# A nanobody interface with a DUF7683 domain

The starting design was a nanobody (VHH) modelled against a DUF7683 domain-containing protein from Pirellulaceae. The target sequence may represent just one domain of that protein.

Target: MKLERLIRGYDKHTEDVVCEYPLECVPLQEMAAIYPTENDPWMYDCYPINDDSERLLRVHNDFPDLEKDTTDFFIECEASFPVD

Starting nanobody: QVQLVESGGGLVQAGGSLRLSCAVSGRTSRIRNMGWFRQAPGKEREFVATIHRSGGNTLYADSVKGRFTISRDTAKNMVFLQMNSLKIEDTALYYCAVSTIASSRFFPDEEYIAYWGQGTQVTVSS

The two are predicted to dock like this:
Amino acid sequence: MKLERLIRGYDKHTEDVVCEYPLECVPLQEMAAIYPTENDPWMYDCYPINDDSERLLRVHNDFPDLEKDTTDFFIECEASFPVD
Amino acid sequence: QVQLVESGGGLVQAGGSLRLSCAVSGRTSRIRNMGWFRQAPGKEREFVATIHRSGGNTLYADSVKGRFTISRDTAKNMVFLQMNSLKIEDTALYYCAVSTIASSRFFPDEEYIAYWGQGTQVTVSS
Repeated sequence: MKLERLIRGYDKHTEDVVCEYPLECVPLQEMAAIYPTENDPWMYDCYPINDDSERLLRVHNDFPDLEKDTTDFFIECEASFPVD
Repeated sequence: QVQLVESGGGLVQAGGSLRLSCAVSGRTSRIRNMGWFRQAPGKEREFVATIHRSGGNTLYADSVKGRFTISRDTAKNMVFLQMNSLKIEDTALYYCAVSTIASSRFFPDEEYIAYWGQGTQVTVSS
């Protein structure tokens, strides 16, 4: 099983996915200072991006400016399995 | 904070069809996957199907693949399970479930389910 983390953007009106940005690194220990991850230490859940988490992610990743007036952005985690 | 209400259960003859519905309400912004489990008498509850909130990514249990279709109405916060070619062994209490985890691959594990419905009975007779 391989975990792939990303920023996923949802249109505020339609709730459709409108953009996805891969993340090369999510620093889980530092994220624990921002989010209540005591029961989700691997951050499998979705977490809404705020100014602190965006700033921390930009240290480790490149992604476009986030248009927050029209779009809700989350840190998300996908899992993939090898093809049999 | 999230309420799930199932409907559409009932009695049907083997080979017949039913369509289950689940209305999802409350604070839904973190919901990522929606789907169905079922529990037959005397058995453990088992995964049936799940769909991502975007409507495109689906996963099915092997026992229902090709017979059941999960779908979503994004405008109404509804999820549906179209059950065709029903068999006696499909008789069970069917639960709507949702998770806040993006990957559908975690959905079959009940530990990762965030909210459950109360269930709707499906009974398949010969």

All structures were generated by a model, and the effects on binding were predicted by scoring those structures, with nothing measured. Residues are numbered sequentially along each chain, not by an antibody scheme.

The nanobody sat with all three binding loops on the target. In CDR1, Arg30 and Arg32 formed salt bridges with the target's Asp45 and Glu76, respectively. In CDR2, Arg53 paired with target Glu15. The CDR3 stretch from Thr100 to Phe106 lay along the target's Tyr44–Cys46 loop and its Glu76–Ala79 strand, reaching as far as Met1 and Phe81. Each step made one or two substitutions in the best nanobody so far, the incumbent, and was compared with it.

## CDR3 and CDR1 along the target's acidic strand

The first step changed isoleucine 101 to valine and serine 103 to aspartate, and the variant ranked far worse than the starting design. In CDR3, Ile101 had rested on target Tyr44, while Ser103 had touched target Glu78 and Ala79 and hydrogen-bonded to the Ala79 backbone. The variant could not be placed reliably. Repulsion between the aspartate and Glu78 was plausible, but the substitutions were not separated.

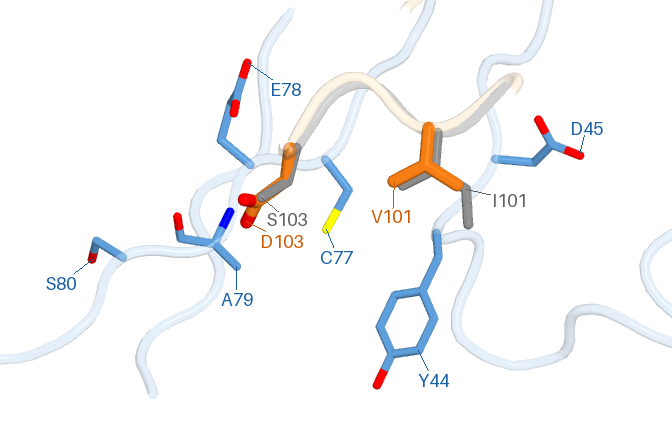
Serine 103 to aspartate and isoleucine 101 to valine, laid onto the earlier pose, with old side chains gray, new ones orange, and target residues including Tyr44, Glu78 and Ala79 blue. Dashes in these pictures mark polar contacts in a single prediction; a bond that most other predictions lack is treated as absent in the text.

Changing arginine 32 to valine in CDR1 was predicted to impair binding severely. Besides its salt bridge, the arginine had hydrogen-bonded to target Tyr10 and lain against Tyr10, Cys46, Phe74 and Glu76. Valine had neither the reach nor the charge for that role, which probably explained why no dependable pose emerged.

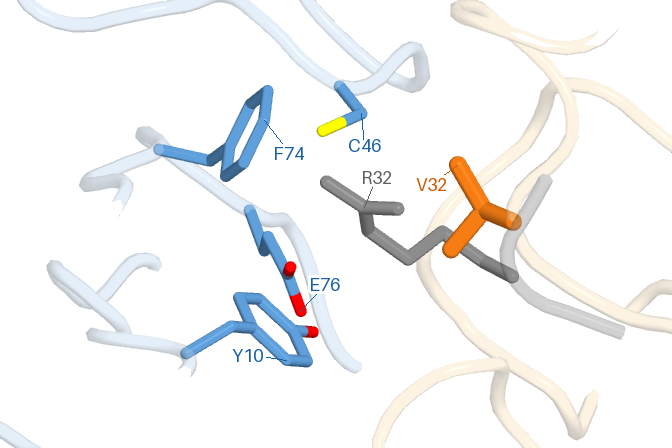
Arginine 32 to valine, with target Tyr10, Cys46, Phe74 and Glu76.

## CDR2 and the contacts around target Tyr44 and Asp45

Histidine 52 to lysine, together with phenylalanine 106 to methionine, gave a far better predicted binder, which became the incumbent. In CDR2, His52 had only grazed target Arg8, Tyr10 and Val17, whereas the lysine formed a salt bridge with target Glu78, despite lying near the positive Arg8. In CDR3, the methionine kept the phenylalanine's contacts with target Tyr44 and Ala79 but lost Met1. Binder Ser54 also settled on target Val17, and binder Arg53 left target Tyr10. The salt bridge was an attractive explanation, though neither substitution was tested alone.

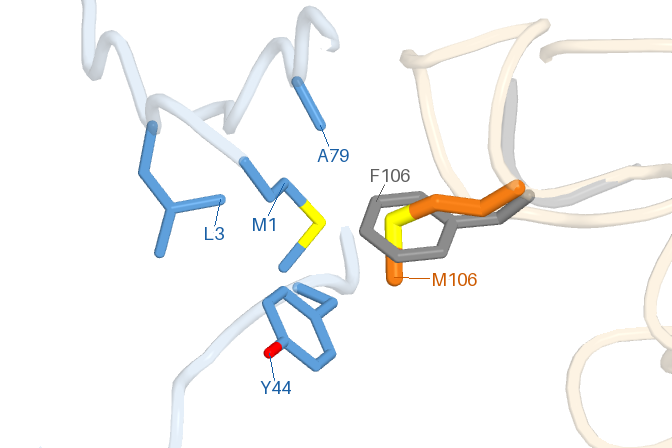
Phenylalanine 106 to methionine, with target Met1, Leu3, Tyr44 and Ala79.

With threonine 100 to arginine, the design scored far below the incumbent. This CDR3 threonine had hydrogen-bonded to target Asp45, and its backbone had paired with that of target Cys46. An arginine might have seemed a natural partner for the aspartate, but the model found no convincing arrangement, perhaps because the side chain was too long to reproduce so close a contact.

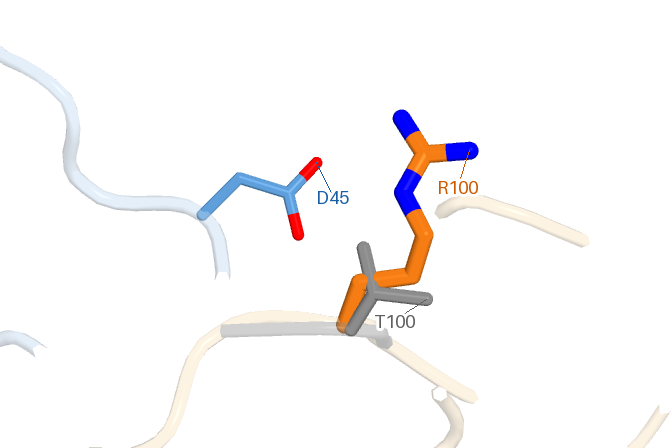
Threonine 100 to arginine, laid onto the earlier pose beside target Asp45.

Arginine 30 to threonine made the nanobody less likely to bind, by the model. The threonine still touched target Cys46, but CDR1 lost its salt bridge to Asp45 and its hydrogen bond to the Cys46 backbone. New packing between binder Ile101 and target Asp45 apparently did not make up for those polar interactions.

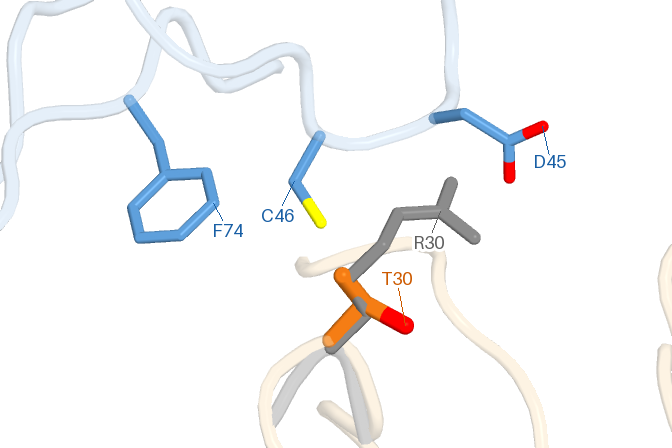
Arginine 30 to threonine, with target Asp45, Cys46 and Phe74.

Serine 54 to alanine was predicted to improve binding and was carried forward. The serine had lain against target Val17, while the alanine met target Arg8. Its CDR2 neighbour Arg53 regained contact with target Tyr10 and formed a hydrogen bond to the Glu15 backbone, so the benefit may have come from a better seating of the loop.

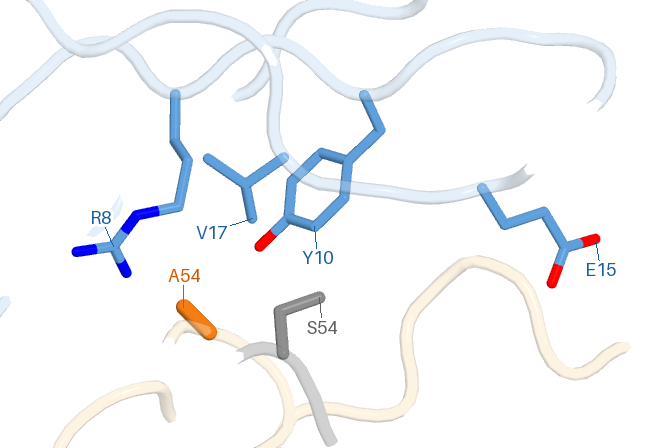
Serine 54 to alanine, with target Arg8, Tyr10, Glu15 and Val17.

## The target surface from Glu76 to Phe81

The next step combined arginine 32 to valine with methionine 106 to tyrosine, and it ranked far worse. Arg32 had still been holding target Tyr10, Cys46 and Glu76, and Met106 had covered target Tyr44 and Ala79. No reliable complex was predicted. Because the valine had already been very damaging alone, the result said little about the tyrosine.

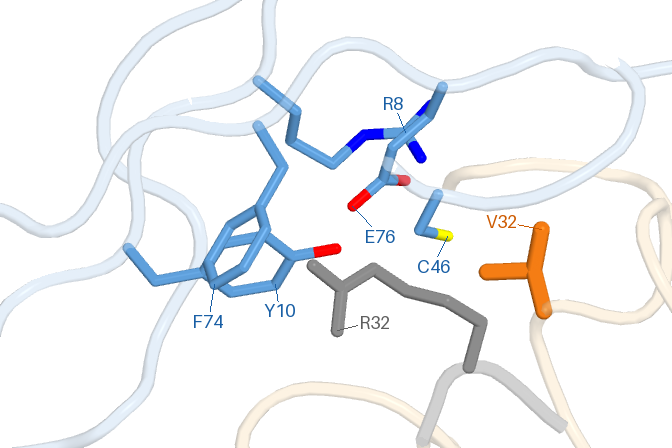
Arginine 32 to valine, with target Arg8, Tyr10, Cys46, Phe74 and Glu76.

Alanine 102 to leucine produced a much poorer predicted binder. The small CDR3 side chain had sat against target Glu76, and with leucine there the model could not settle on a pose. The likeliest reading was that the position had no room for a larger, branched group.

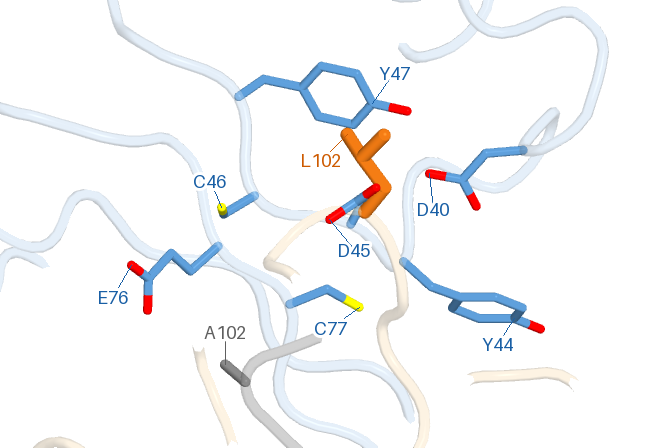
Alanine 102 to leucine, laid onto the earlier pose among target residues including Tyr44, Cys46, Tyr47 and Glu76.

Changing arginine 105 to phenylalanine gave a design that scored above the incumbent and replaced it. The arginine had by then been touching target Phe81, and the new CDR3 ring lay against both Ser80 and Phe81. An aromatic group probably suited this neighbour better than a flexible, charged one. The gain came even though binder Ala102 lost its contact with target Glu76.

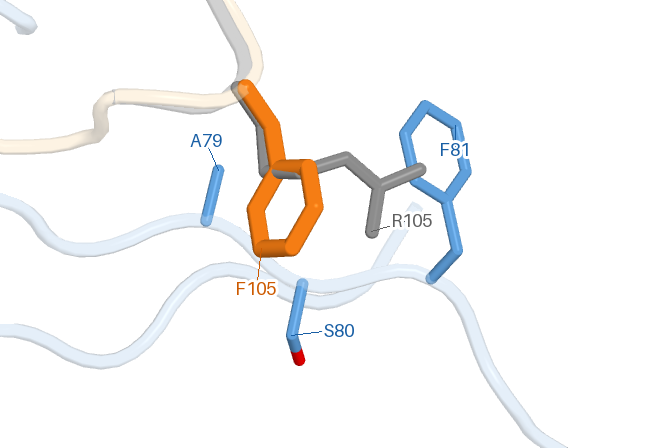
Arginine 105 to phenylalanine, with target Ala79, Ser80 and Phe81.

## The target loops bearing Tyr44 and Glu15

Isoleucine 101 to asparagine left the design far less likely to bind, by the model. The asparagine still touched target Tyr44, and binder Ala102 regained target Glu76, so the pattern of contacts did not explain the drop. Chemistry may have done so, since a polar amide is more costly to shield from water than a hydrocarbon side chain.

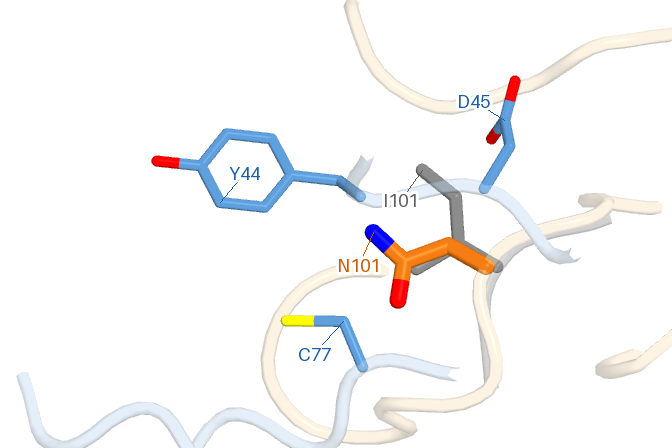
Isoleucine 101 to asparagine, with target Tyr44, Asp45 and Cys77.

In CDR2, alanine 54 to tryptophan ranked worse. The large ring spread over target Glu15, Asp16 and Val17 in place of the alanine's contact with Arg8, and binder Arg53 came off target Tyr10. Covering this largely acidic patch seemed a poor exchange for the arrangement that the alanine had allowed.

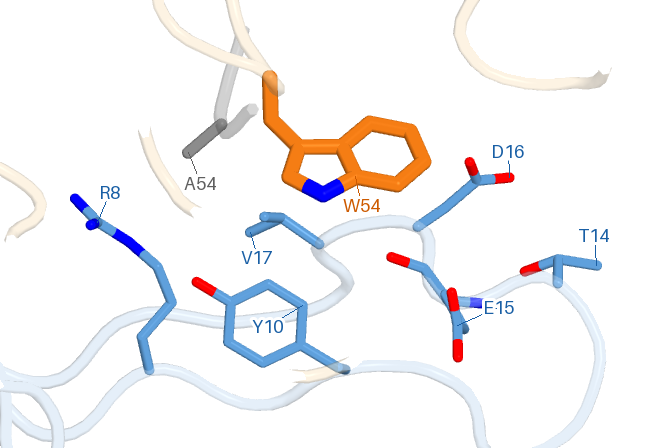
Alanine 54 to tryptophan, with target residues including Arg8, Glu15, Asp16 and Val17.

## The middle of CDR3 and its CDR1 neighbour

Serine 103 to glutamate, paired with tyrosine 112 to phenylalanine, was predicted to impair binding greatly. The glutamate lost the serine's hydrogen bond to the target Ala79 backbone and only brushed Tyr44, Cys77 and Ala79. Further along CDR3, Tyr112 had leaned on target Tyr44, but the phenylalanine made no consistent contact. Either loss could have mattered, as could placing an acid near target Glu78.

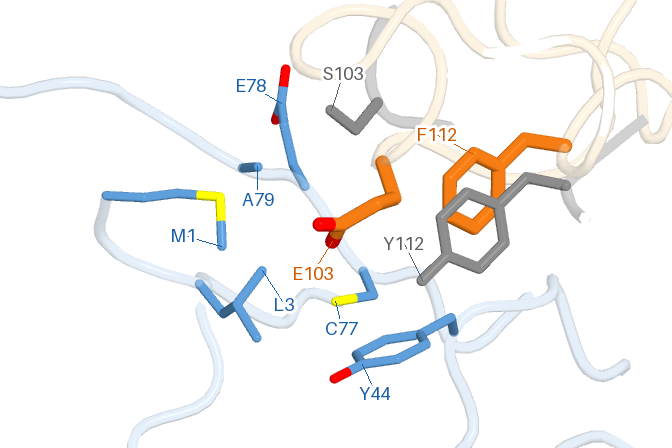
Serine 103 to glutamate and tyrosine 112 to phenylalanine, with target residues including Tyr44, Cys77, Glu78 and Ala79.

Serine 103 to arginine, made alone, scored far below the incumbent. The arginine touched target Tyr44, Cys77, Glu78 and Ala79, and a backbone hydrogen bond with Cys77 replaced the serine's bond to Ala79. Contacts shifted across CDR3: Thr100 lost its backbone bond with target Cys46, Phe105 left target Phe81, Ala102 met target Glu78, and Met106 moved from target Tyr44 to Ala79 and Phe81. With both charges faring badly at position 103, bulk looked like a shared problem.

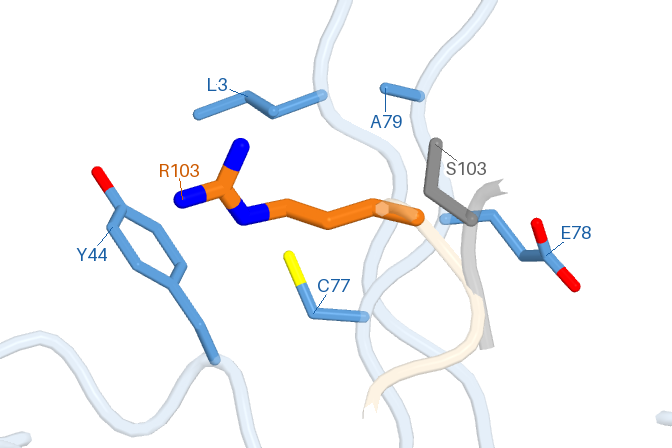
Serine 103 to arginine, with target Leu3, Tyr44, Cys77, Glu78 and Ala79.

Changing threonine 100 to tyrosine and phenylalanine 105 to tyrosine yielded a far poorer predicted binder. Tyr100 kept the backbone pairing with target Cys46 but lay against Asp45 without hydrogen-bonding to it. Tyr105 retained target Phe81 and lost Ser80, while binder Met106 picked up target Ala79. The missing bond to Asp45 was a reasonable suspect, although this step could not apportion the blame.

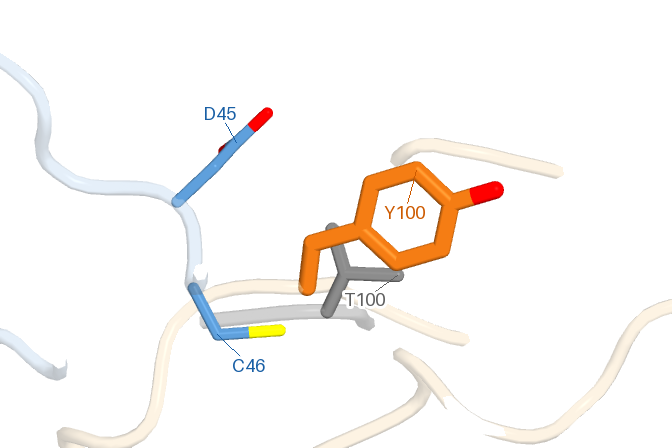
Threonine 100 to tyrosine, with target Asp45 and Cys46.

In CDR1, arginine 32 to serine ranked far worse. As with valine, no trustworthy pose was found. Serine was polar, but presumably too short to replace the hydrogen bond to target Tyr10, and it offered no charge for target Glu76. The position appeared to need the arginine's length and charge.

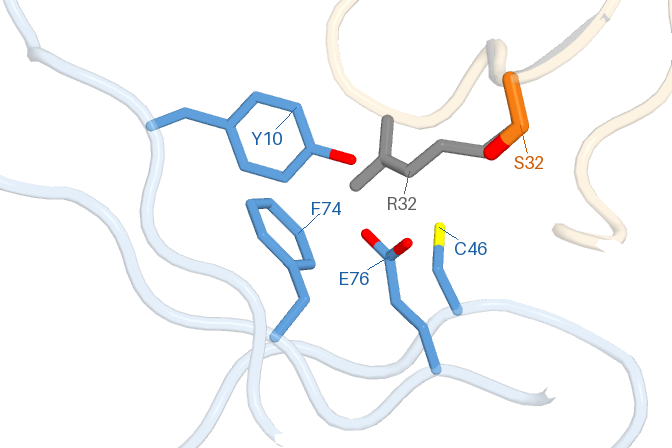
Arginine 32 to serine, laid onto the earlier pose with target Tyr10, Cys46, Phe74 and Glu76.

Threonine 100 to valine made the design much less likely to bind, by the model. Valine is nearly the same shape as threonine, with a methyl in place of the hydroxyl. It preserved the backbone bond with target Cys46 and still touched Asp45, but could not hydrogen-bond to that acid. This was the clearest sign that the well-placed hydroxyl mattered, and it fitted the arginine and tyrosine results too.

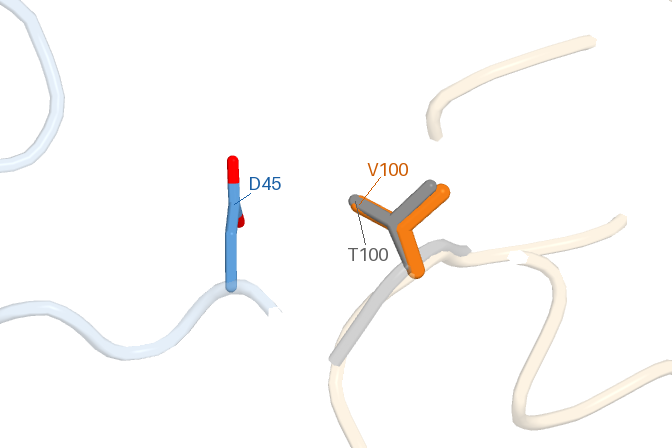
Threonine 100 to valine, beside target Asp45.

Serine 103 to alanine, with methionine 106 to phenylalanine, was predicted to improve binding, and both substitutions were kept. Ala103 stayed against target Glu78 and Ala79 and exchanged the hydrogen bond to Ala79 for a backbone pairing with Cys77. The restored Phe106 reached target Leu3 as well as Tyr44. Binder Ala102 also regained target Glu76, and binder Phe105 met target Met1. CDR3 seemed to fit more closely, but neither substitution could be credited alone.

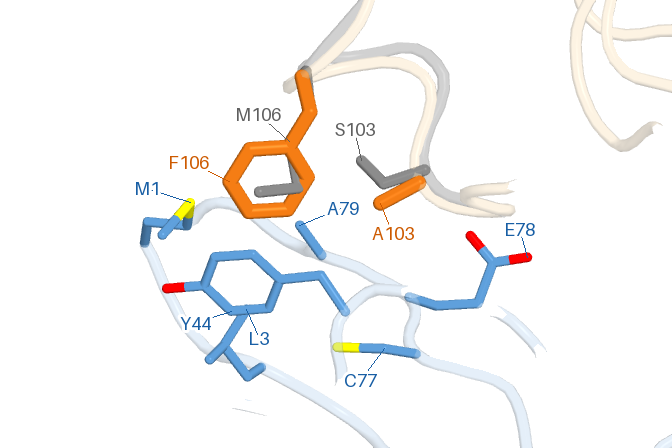
Serine 103 to alanine and methionine 106 to phenylalanine, with target Met1, Leu3, Tyr44, Cys77, Glu78 and Ala79.

## CDR2 and CDR1 near target Tyr10 and Phe74

Arginine 53 to tyrosine scored far below the new incumbent. The arginine had rested on target Tyr10 and hydrogen-bonded to the Glu15 backbone, whereas the tyrosine found no stable partner. The effect appeared to spread into CDR3, where Thr100 lost its backbone bond with target Cys46 and Ala102 left target Glu76. Binder Phe106 gained target Ala79, and binder Lys52 no longer lay near target Arg8, but these changes evidently did not compensate.

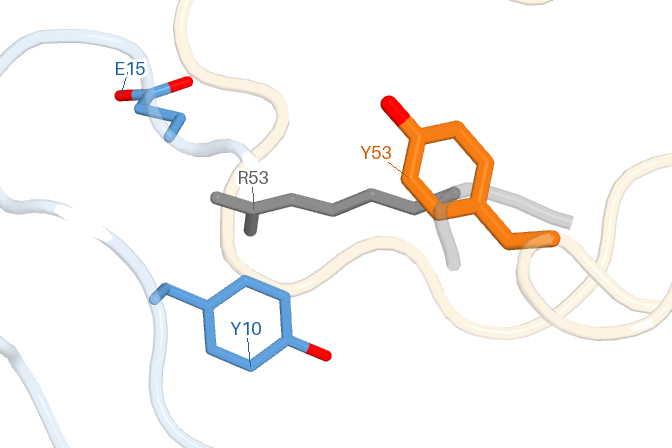
Arginine 53 to tyrosine, with target Tyr10 and Glu15.

Serine 29 to glycine in CDR1 gave a much poorer predicted binder. Both residues only skimmed target Phe74, so direct contacts did not explain the result. Elsewhere, binder Ile101, Ala103 and Phe106 gained target Asp45, Cys77 and Ala79, respectively, while binder Lys52, Ala102 and Phe105 drew away from target Arg8, Glu76 and Met1. Glycine may have loosened the loop carrying Arg30 and Arg32, though that remained conjecture.

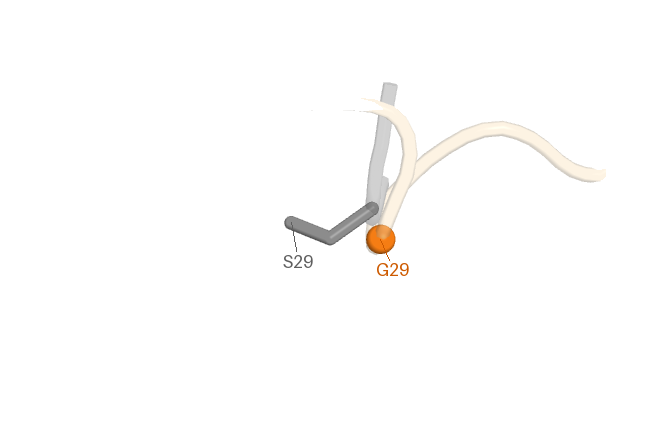
Serine 29 to glycine, with no target residue close enough to be drawn.

## The whole interface

The best design was the incumbent established by serine 103 to alanine and methionine 106 to phenylalanine.

Final nanobody: QVQLVESGGGLVQAGGSLRLSCAVSGRTSRIRNMGWFRQAPGKEREFVATIKRAGGNTLYADSVKGRFTISRDTAKNMVFLQMNSLKIEDTALYYCAVSTIAASFFFPDEEYIAYWGQGTQVTVSS

It ranked far better than the start, and its interface was predicted with confidence. It carried histidine 52 to lysine, serine 54 to alanine, serine 103 to alanine and arginine 105 to phenylalanine. Position 106 had returned to its original phenylalanine.

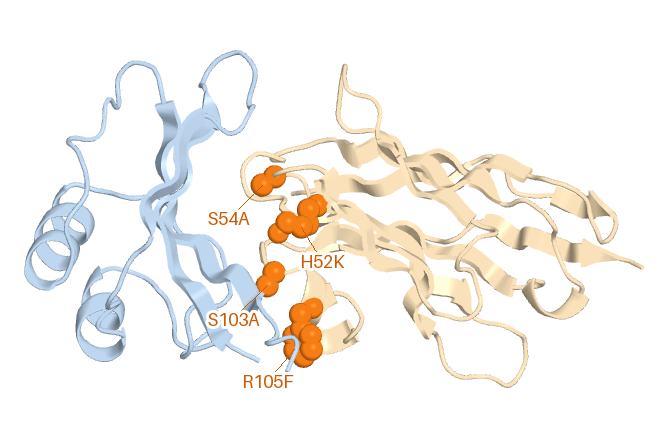
The whole final complex, with the target pale blue, the binder pale orange, and side chains that differ from the start shown as orange spheres.

The predictions favored a binder that met the target's acidic residues with well-placed polar groups: Arg30 and the Thr100 hydroxyl at target Asp45, Arg32 at target Glu76 and Tyr10, and Arg53 at target Tyr10 and the Glu15 backbone. Binder Lys52 opposite target Glu78 fitted this pattern, although its contribution was never isolated.

They also favored a CDR3 lying close enough to pair its backbone with target Cys46 and Cys77, with small side chains at binder positions 102 and 103. Alanine was likewise preferred at position 54 in CDR2. Hydrophobic packing completed the interface, with binder Ile101 on target Tyr44 and binder Phe105 on target Phe81. Binder Phe106 and Tyr112 also lay against target Tyr44, but those positions were changed only alongside others.

The changes to avoid, by the model, were replacing the arginines at binder positions 30, 32 and 53, giving up the threonine at 100, and putting a polar amide at 101. Added bulk at 54 or 102, a charged side chain at 103 and glycine at 29 were also disfavored.